# Shaping a nanobody against an SDR-like Ig domain

The target is an SDR-like Ig domain-containing protein from an unclassified Microbacterium, possibly a single domain of it. The binder is a nanobody of 112 residues.

Target sequence: MVGVTSITGPTPGGQLTVGDVATLKGTWDATAANPQPGEAFTIGLPAQFDFPEAITFPLWGVDDNGDPISYGTCITDPATSVATCTLSDAVAGRIDISGTWEFDIEAVEATELKAVEFDLNGAKVPRCGPAPVSRSRGRRRW

Starting nanobody: EVQLVESGGGLVQAGGSLRLSCVASGITITDSWMAWYRQPPGNERDWVATIIPDKTYYADSVKGRFTVSRDNAKNTLYLQMNSLEPEDTATYYCWDFNKQIWGQGTLVTVSS

The two are predicted to dock like this:
Amino acid sequence: MVGVTSITGPTPGGQLTVGDVATLKGTWDATAANPQPGEAFTIGLPAQFDFPEAITFPLWGVDDNGDPISYGTCITDPATSVATCTLSDAVAGRIDISGTWEFDIEAVEATELKAVEFDLNGAKVPRCGPAPVSRSRGRRRW
Amino acid sequence: EVQLVESGGGLVQAGGSLRLSCVASGITITDSWMAWYRQPPGNERDWVATIIPDKTYYADSVKGRFTVSRDNAKNTLYLQMNSLEPEDTATYYCWDFNKQIWGQGTLVTVSS
Repeated sequence: MVGVTSITGPTPGGQLTVGDVATLKGTWDATAANPQPGEAFTIGLPAQFDFPEAITFPLWGVDDNGDPISYGTCITDPATSVATCTLSDAVAGRIDISGTWEFDIEAVEATELKAVEFDLNGAKVPRCGPAPVSRSRGRRRW
Repeated sequence: EVQLVESGGGLVQAGGSLRLSCVASGITITDSWMAWYRQPPGNERDWVATIIPDKTYYADSVKGRFTVSRDNAKNTLYLQMNSLEPEDTATYYCWDFNKQIWGQGTLVTVSS
């Protein structure tokens, strides 16, 4: 199971506008699954957001005792607006494992919706929170 | 820029207590996965405690004596250390899972 925890823009508790970079935090939980090395999960951004750049980073979680451990690697793809996290050999023989992930995302399209939809490993999940709005300080025109 | 700054270390006699603080800036620690580690003199860094949104975990050597917590309004992680033993002597560090950053450390010395 993959979930979004928060979206935090440049001003905590403030509104996002097009052009802002926000931090997207979430979780992954394989408690009811039997995860295998080489399996992957995806995080698809809604149309209102993109990744600012392609990055690669560890997929963090905890071991049976609560000690931090990397369970794999995540890669963001700005061309598809999808992040893919692939499990490593560290998951072998483990059950009831979970962890966290975090990406920077850029607001690229305004919306009047109160919630935007993330594609969390194939499940469409609405998220209430800061969604990008049209700037009230004027619109961008050339 | 993301920074973690530990404080509250010092010299304490065995059986005593200290509370360490880790002030975060450039990130919001609400819902963050964070940990405390310690490095005894001349040894490798050892895991001490982990905090996640709904759960805390402790190394066996500190269970029942140490408590990790956070104050979201102050953006600060805490480690309450009670019943301190000379074996707890170390530099203590906080760590953020996703940013993979350490603080500068705060030295705790427990005398017999």

All structures and binding effects here come from computation, not experiment. Numbering runs sequentially along each chain and follows no antibody scheme.

The site consists mostly of strands. The target's P58, W60, V62 and P68 offer nonpolar surface, alongside its polar T100 and charged K25 and E102. The starting nanobody meets the site with all three binding loops (CDRs) and part of its framework. Each round alters the best design so far, the incumbent.

## Round 1: Y57->T

The binder's Y57, in CDR2, rests against target N65 and G66. In brief, the prediction for Y57->T is: much worse.

The variant has no dependable modelled placement on the target. Threonine is probably too short to cover the surface the ring reaches.

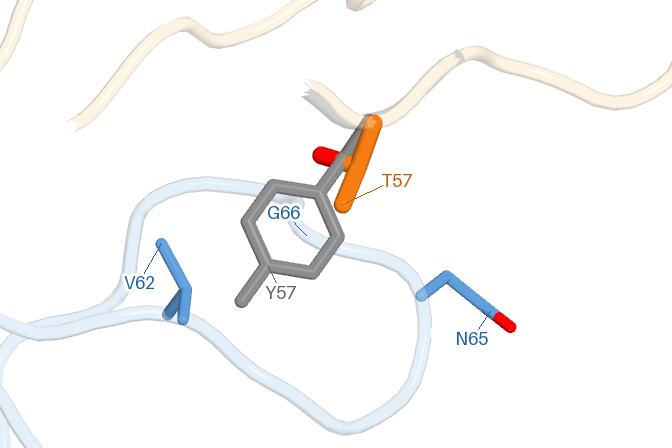
Y57->T near target V62, N65 and G66, with the old side chain gray, the new one orange and target residues blue. Only one of the repeated predictions is pictured each time, with dashes for its possible hydrogen bonds; a bond that most other predictions lack is treated as absent in the text.

## Round 2: D31->K

This substitution reverses the charge of CDR1's D31, which lies against target T5. Compared with the incumbent, D31->K is predicted to make a far poorer binder.

Its contacts are uncertain. Lysine may be repelled by the nearby target K25.

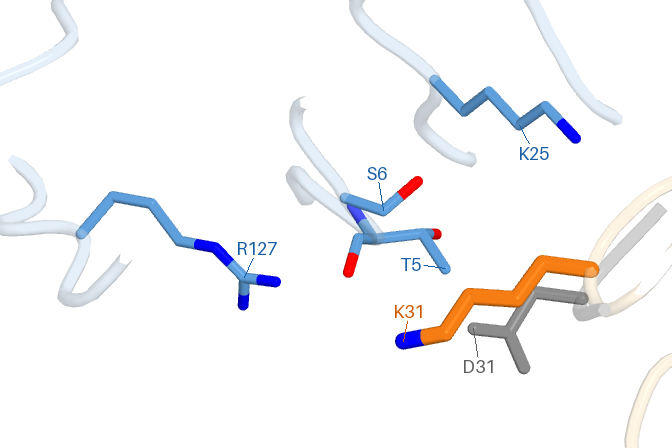
D31->K with target T5, S6, K25 and R127.

## Round 3: T30->Y, S32->Y, T50->N

In CDR1, T30 grazes target K25 and S32 hydrogen-bonds to it. CDR2's T50 bonds to the backbone of target G66. Predicted affinity after these substitutions turns out much lower.

No clear binding arrangement emerges. Small hydroxyl side chains may suit these close hydrogen bonds better than larger ones, though the three effects cannot be separated.

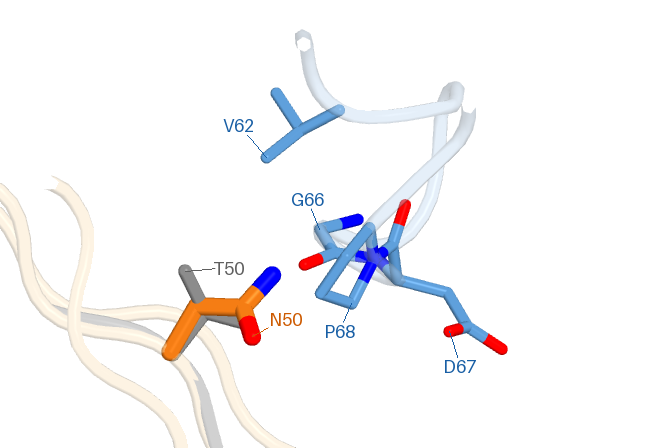
T50->N with target V62, G66, D67 and P68.

## Round 4: W33->N, W95->V, Q100->L

CDR1's W33 covers target G61, V62, G99 and T100. In CDR3, W95 meets target W60 and P68, while Q100 meets target P58 and W60. The computed verdict on this trio is: far worse.

The variant cannot be placed reliably. Removing two tryptophans together plausibly strips away too much nonpolar packing.

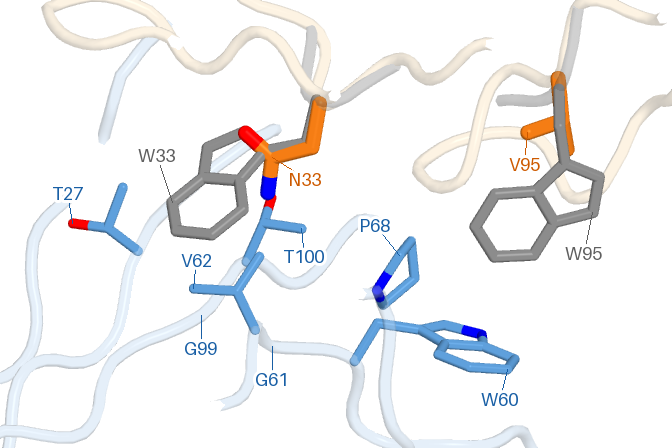
W33->N and W95->V with target W60, G61, V62, P68 and T100.

## Round 5: S32->G, Y58->M, N98->L

The binder's S32 bonds to target K25, and CDR2's Y58 brushes target N65. CDR3's N98 hydrogen-bonds to target T100 and lies against W101 and E102. Against the incumbent, this variant is expected to bind far more weakly.

Its position is unresolved. Glycine and leucine cannot make side-chain hydrogen bonds, which may contribute.

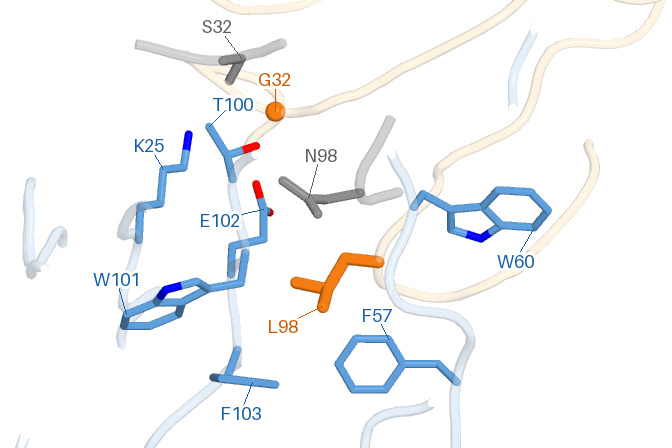
N98->L and S32->G with target K25, T100, W101 and E102.

## Round 6: D31->N, W33->S, N98->T

The binder's D31 touches target T5, its W33 spans the patch around target V62, and its N98 bonds to target T100. Modelled affinity following the substitutions comes out sharply lower.

No trustworthy contacts are available. As in round 4, losing the large ring at binder position 33 is a suspect, but it is not tested alone.

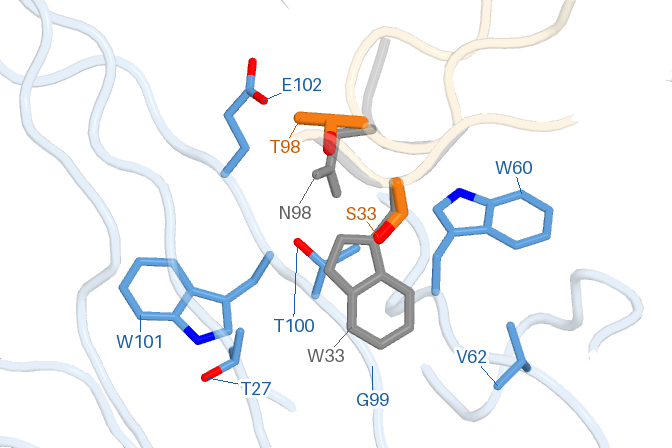
N98->T and W33->S with target W60, V62, T100, W101 and E102.

## Round 7: W33->F, N98->F, Q100->D

The incumbent is still the starting design. Its W33 covers target G61, V62, G99 and T100, its N98 meets target T100 through E102, and its Q100 touches target P58 and W60. In a word, the prediction is: better. This variant becomes the incumbent.

The binder's F33 gives up target G99 but adds W60, P68 and a backbone hydrogen bond to E102. Its F98 nestles against target F57, W60, T100, W101 and E102, while its D100 makes no lasting contact. Elsewhere, binder T28 gains target T8, G9 and P12, binder Y37 leaves target P68, and binder W47 and Y57 leave target N65.

A ring among the target's aromatics is an appealing explanation, although the gain belongs to the three substitutions together.

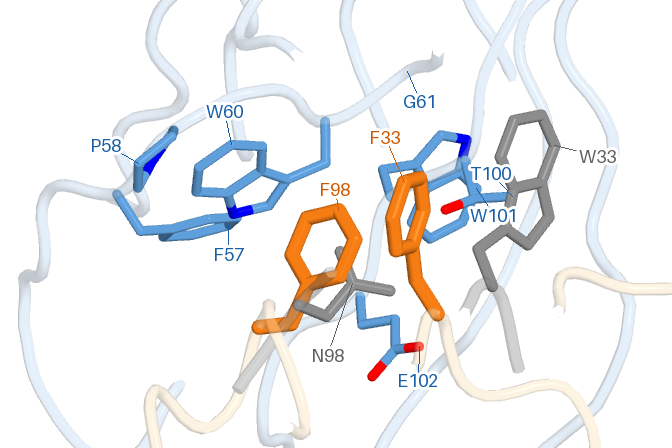
W33->F and N98->F with target F57, W60, G61, T100, W101 and E102.

## Round 8: T28->D, T30->D, F98->R

CDR1's T28 touches target T8 and P12 and bonds to the G9 backbone. Both binder threonines make backbone hydrogen bonds to target K25, and binder F98 sits among the target's aromatics. Relative to the incumbent, the substitutions are predicted to leave a much poorer binder.

The nanobody shifts. Its D28 only skims target K25, its D30 keeps the backbone bond, and its D31 loses target T5 and S6. Its R98 forms a salt bridge with target E102, which apparently cannot repay the lost aromatic packing and CDR1 contacts.

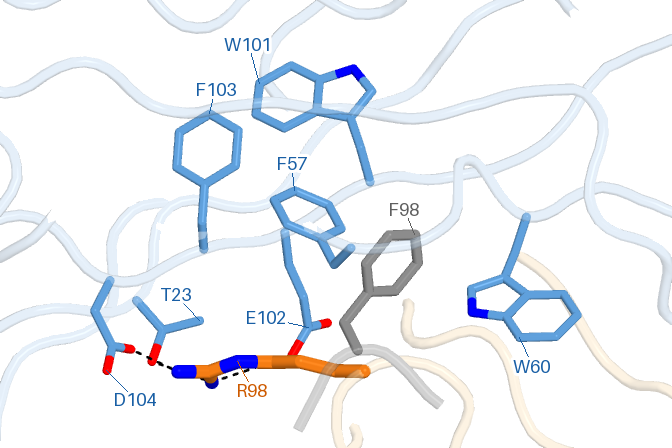
F98->R with target F57, W60, W101, E102 and D104.

## Round 9: D31->S, Y57->W, F98->I

The incumbent's D31 touches target T5 and hydrogen-bonds to S6. Its Y57 lies on target V62 and G66, and its F98 meets the aromatic cluster. Computed affinity after these substitutions turns out far lower.

The complex has no settled geometry. Branched isoleucine may substitute poorly for a flat ring, but either other change could also matter.

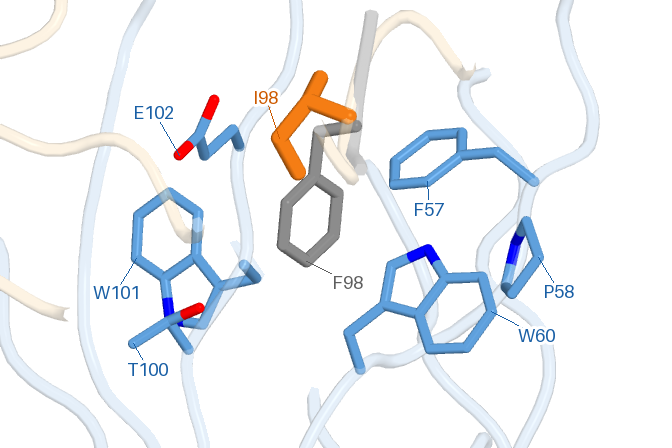
F98->I with target F57, W60, T100, W101 and E102.

## Round 10: F33->I

The binder's F33 contacts target W60, G61, V62, P68 and T100, with a backbone bond to E102. Summed up, F33->I is predicted to be much worse.

This substitution alone leaves the binding mode uncertain. Hydrophobicity therefore seems insufficient here, and the breadth of a ring probably matters.

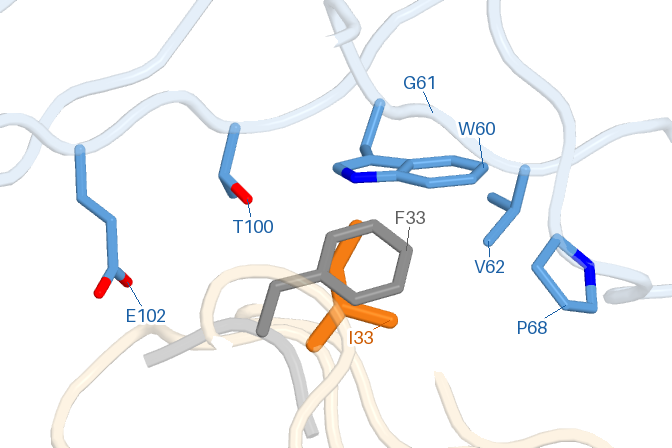
F33->I with target W60, G61, V62, P68, T100 and E102.

## Round 11: F98->L

The binder's F98 lies against target F57, W60 and T100 through E102. Set beside the incumbent, F98->L is expected to give a far weaker binder.

No convincing fit is found. Leucine stays nonpolar but lacks the flat face and edges that likely suit the target's rings.

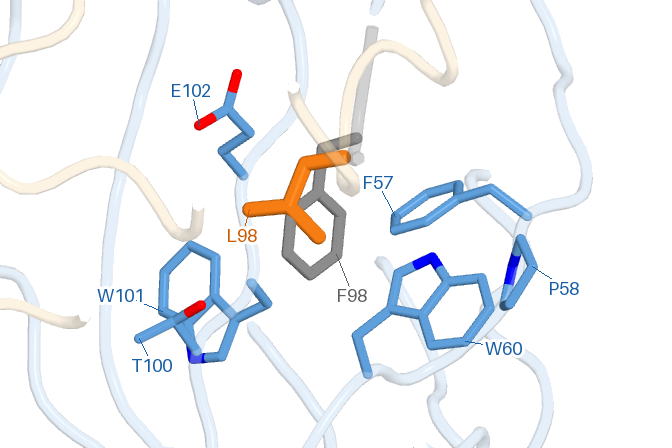
F98->L with target F57, W60, T100, W101 and E102.

## Round 12: G26->I, T28->D, S32->H

In CDR1, G26 just reaches target P10, T28 engages target T8, G9, P12 and K25, and S32 bonds to that same lysine. Predicted affinity following these substitutions is much lower.

The new contacts cannot be assigned, so the cause stays open. T28->D also appears in round 8, but likewise with other changes.

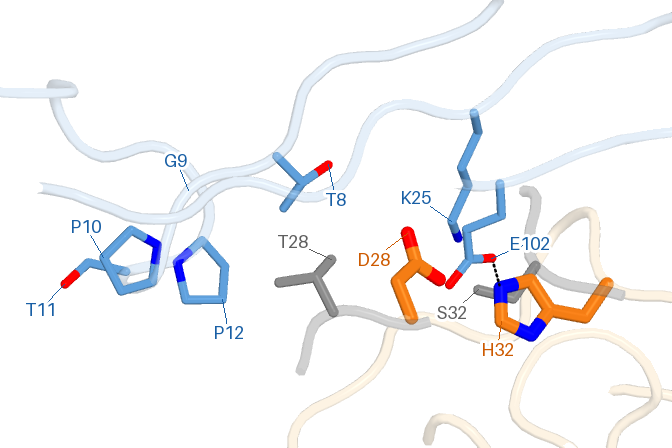
T28->D and S32->H with target T8, G9, P12, K25 and E102.

## Round 13: G26->M, D31->G, F33->L

The binder's G26 sits at the edge of target P10, its D31 meets target T5 and S6, and its F33 covers the patch around target W60 and V62. The modelled result, in short, is far worse.

Binder M26 finds no stable partner, G31 makes only glancing contacts, and L33 retains just target W60, G61 and P68. The binder's T28 also loses target G9 and P12. New contacts, from binder S32 to target E102 and binder P53 to target T27, seemingly cannot offset the thinner packing.

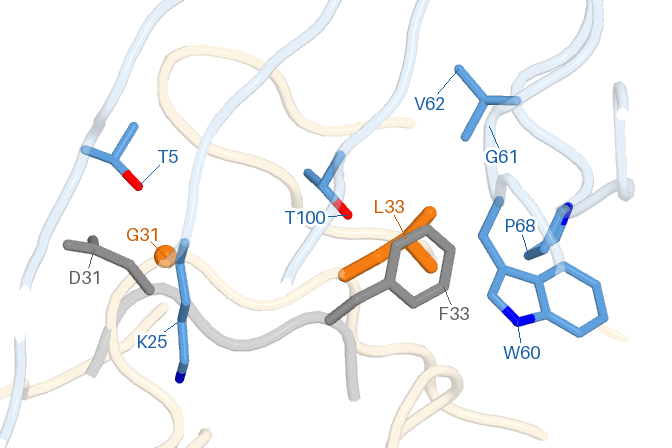
F33->L and D31->G with target T5, K25, W60, V62, P68 and T100.

## Round 14: F98->Y

This substitution adds a hydroxyl to the binder's ring that contacts target F57, W60, T100, W101 and E102. Against the incumbent, F98->Y is predicted to make a better binder, and it is carried forward.

The binder's Y98 keeps those contacts and hydrogen-bonds to the backbone of target W60 and T100. In CDR1, I27 and T28 gain bonds to the backbone of target P10 and T11 respectively, though T28 releases target P12. Tyrosine probably helps by satisfying polar backbone groups while preserving aromatic packing.

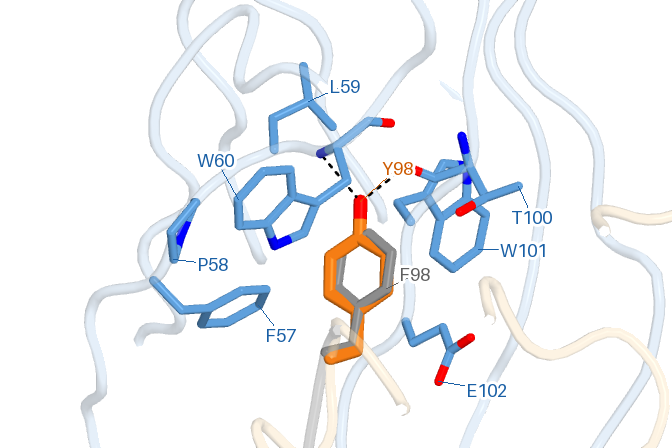
F98->Y with target F57, W60, T100, W101 and E102.

## Round 15: Y98->R

The incumbent's Y98 combines aromatic packing with bonds to the target backbone, beside the acidic target E102. Computed affinity following Y98->R turns out far lower.

The binder's R98 touches only target E102, and CDR1 loses its bonds to target G9, P10 and T11. Binder Y37, W47 and W95 gain contacts, apparently too little to compensate. A positive charge seems a poor trade for the ring.

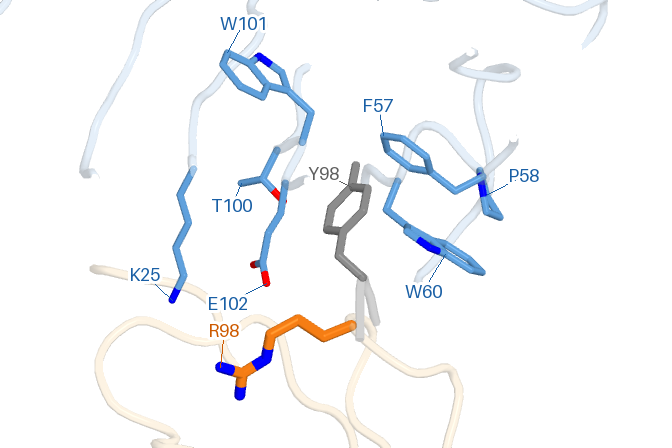
Y98->R with target F57, W60, T100, W101 and E102.

## What this target wants

The best design comes from round 14. It carries W33->F, N98->Y and Q100->D, has a confidently modelled interface, and is predicted to bind far better than the start.

Final nanobody: EVQLVESGGGLVQAGGSLRLSCVASGITITDSFMAWYRQPPGNERDWVATIIPDKTYYADSVKGRFTVSRDNAKNTLYLQMNSLEPEDTATYYCWDFYKDIWGQGTLVTVSS

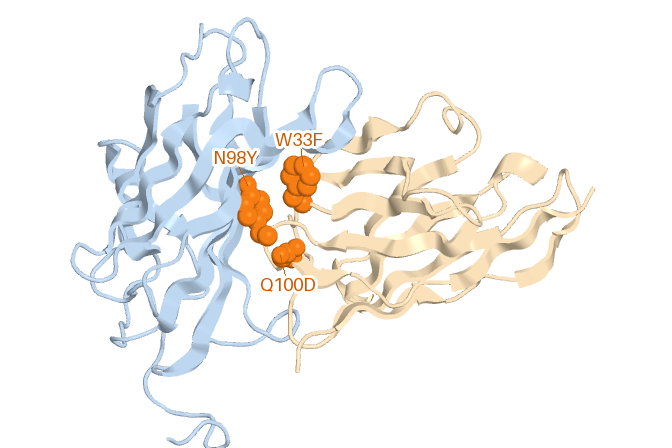
The whole final complex, with the target pale blue, the binder pale orange and side chains that differ from the start as orange spheres.

The predictions favor aromatic rings at binder positions 33 and 98. Phenylalanine at 33 spreads over target W60, G61, V62, P68 and T100. Tyrosine at 98 joins target F57, W60 and W101 while bonding to the backbone. Single substitutions argue against isoleucine at 33 and against leucine or arginine at 98.

Around this core, the predictions prefer tyrosine to threonine at binder position 57, and aspartate to lysine at 31. They also support keeping the binder's small hydrogen-bonding T28, T30, S32 and T50, although these change only in combinations. The binder's D100 has no demonstrated benefit of its own. Overall, the modelled site rewards flat rings bordered by short polar side chains, and disfavors exchanging those rings for aliphatic or charged groups.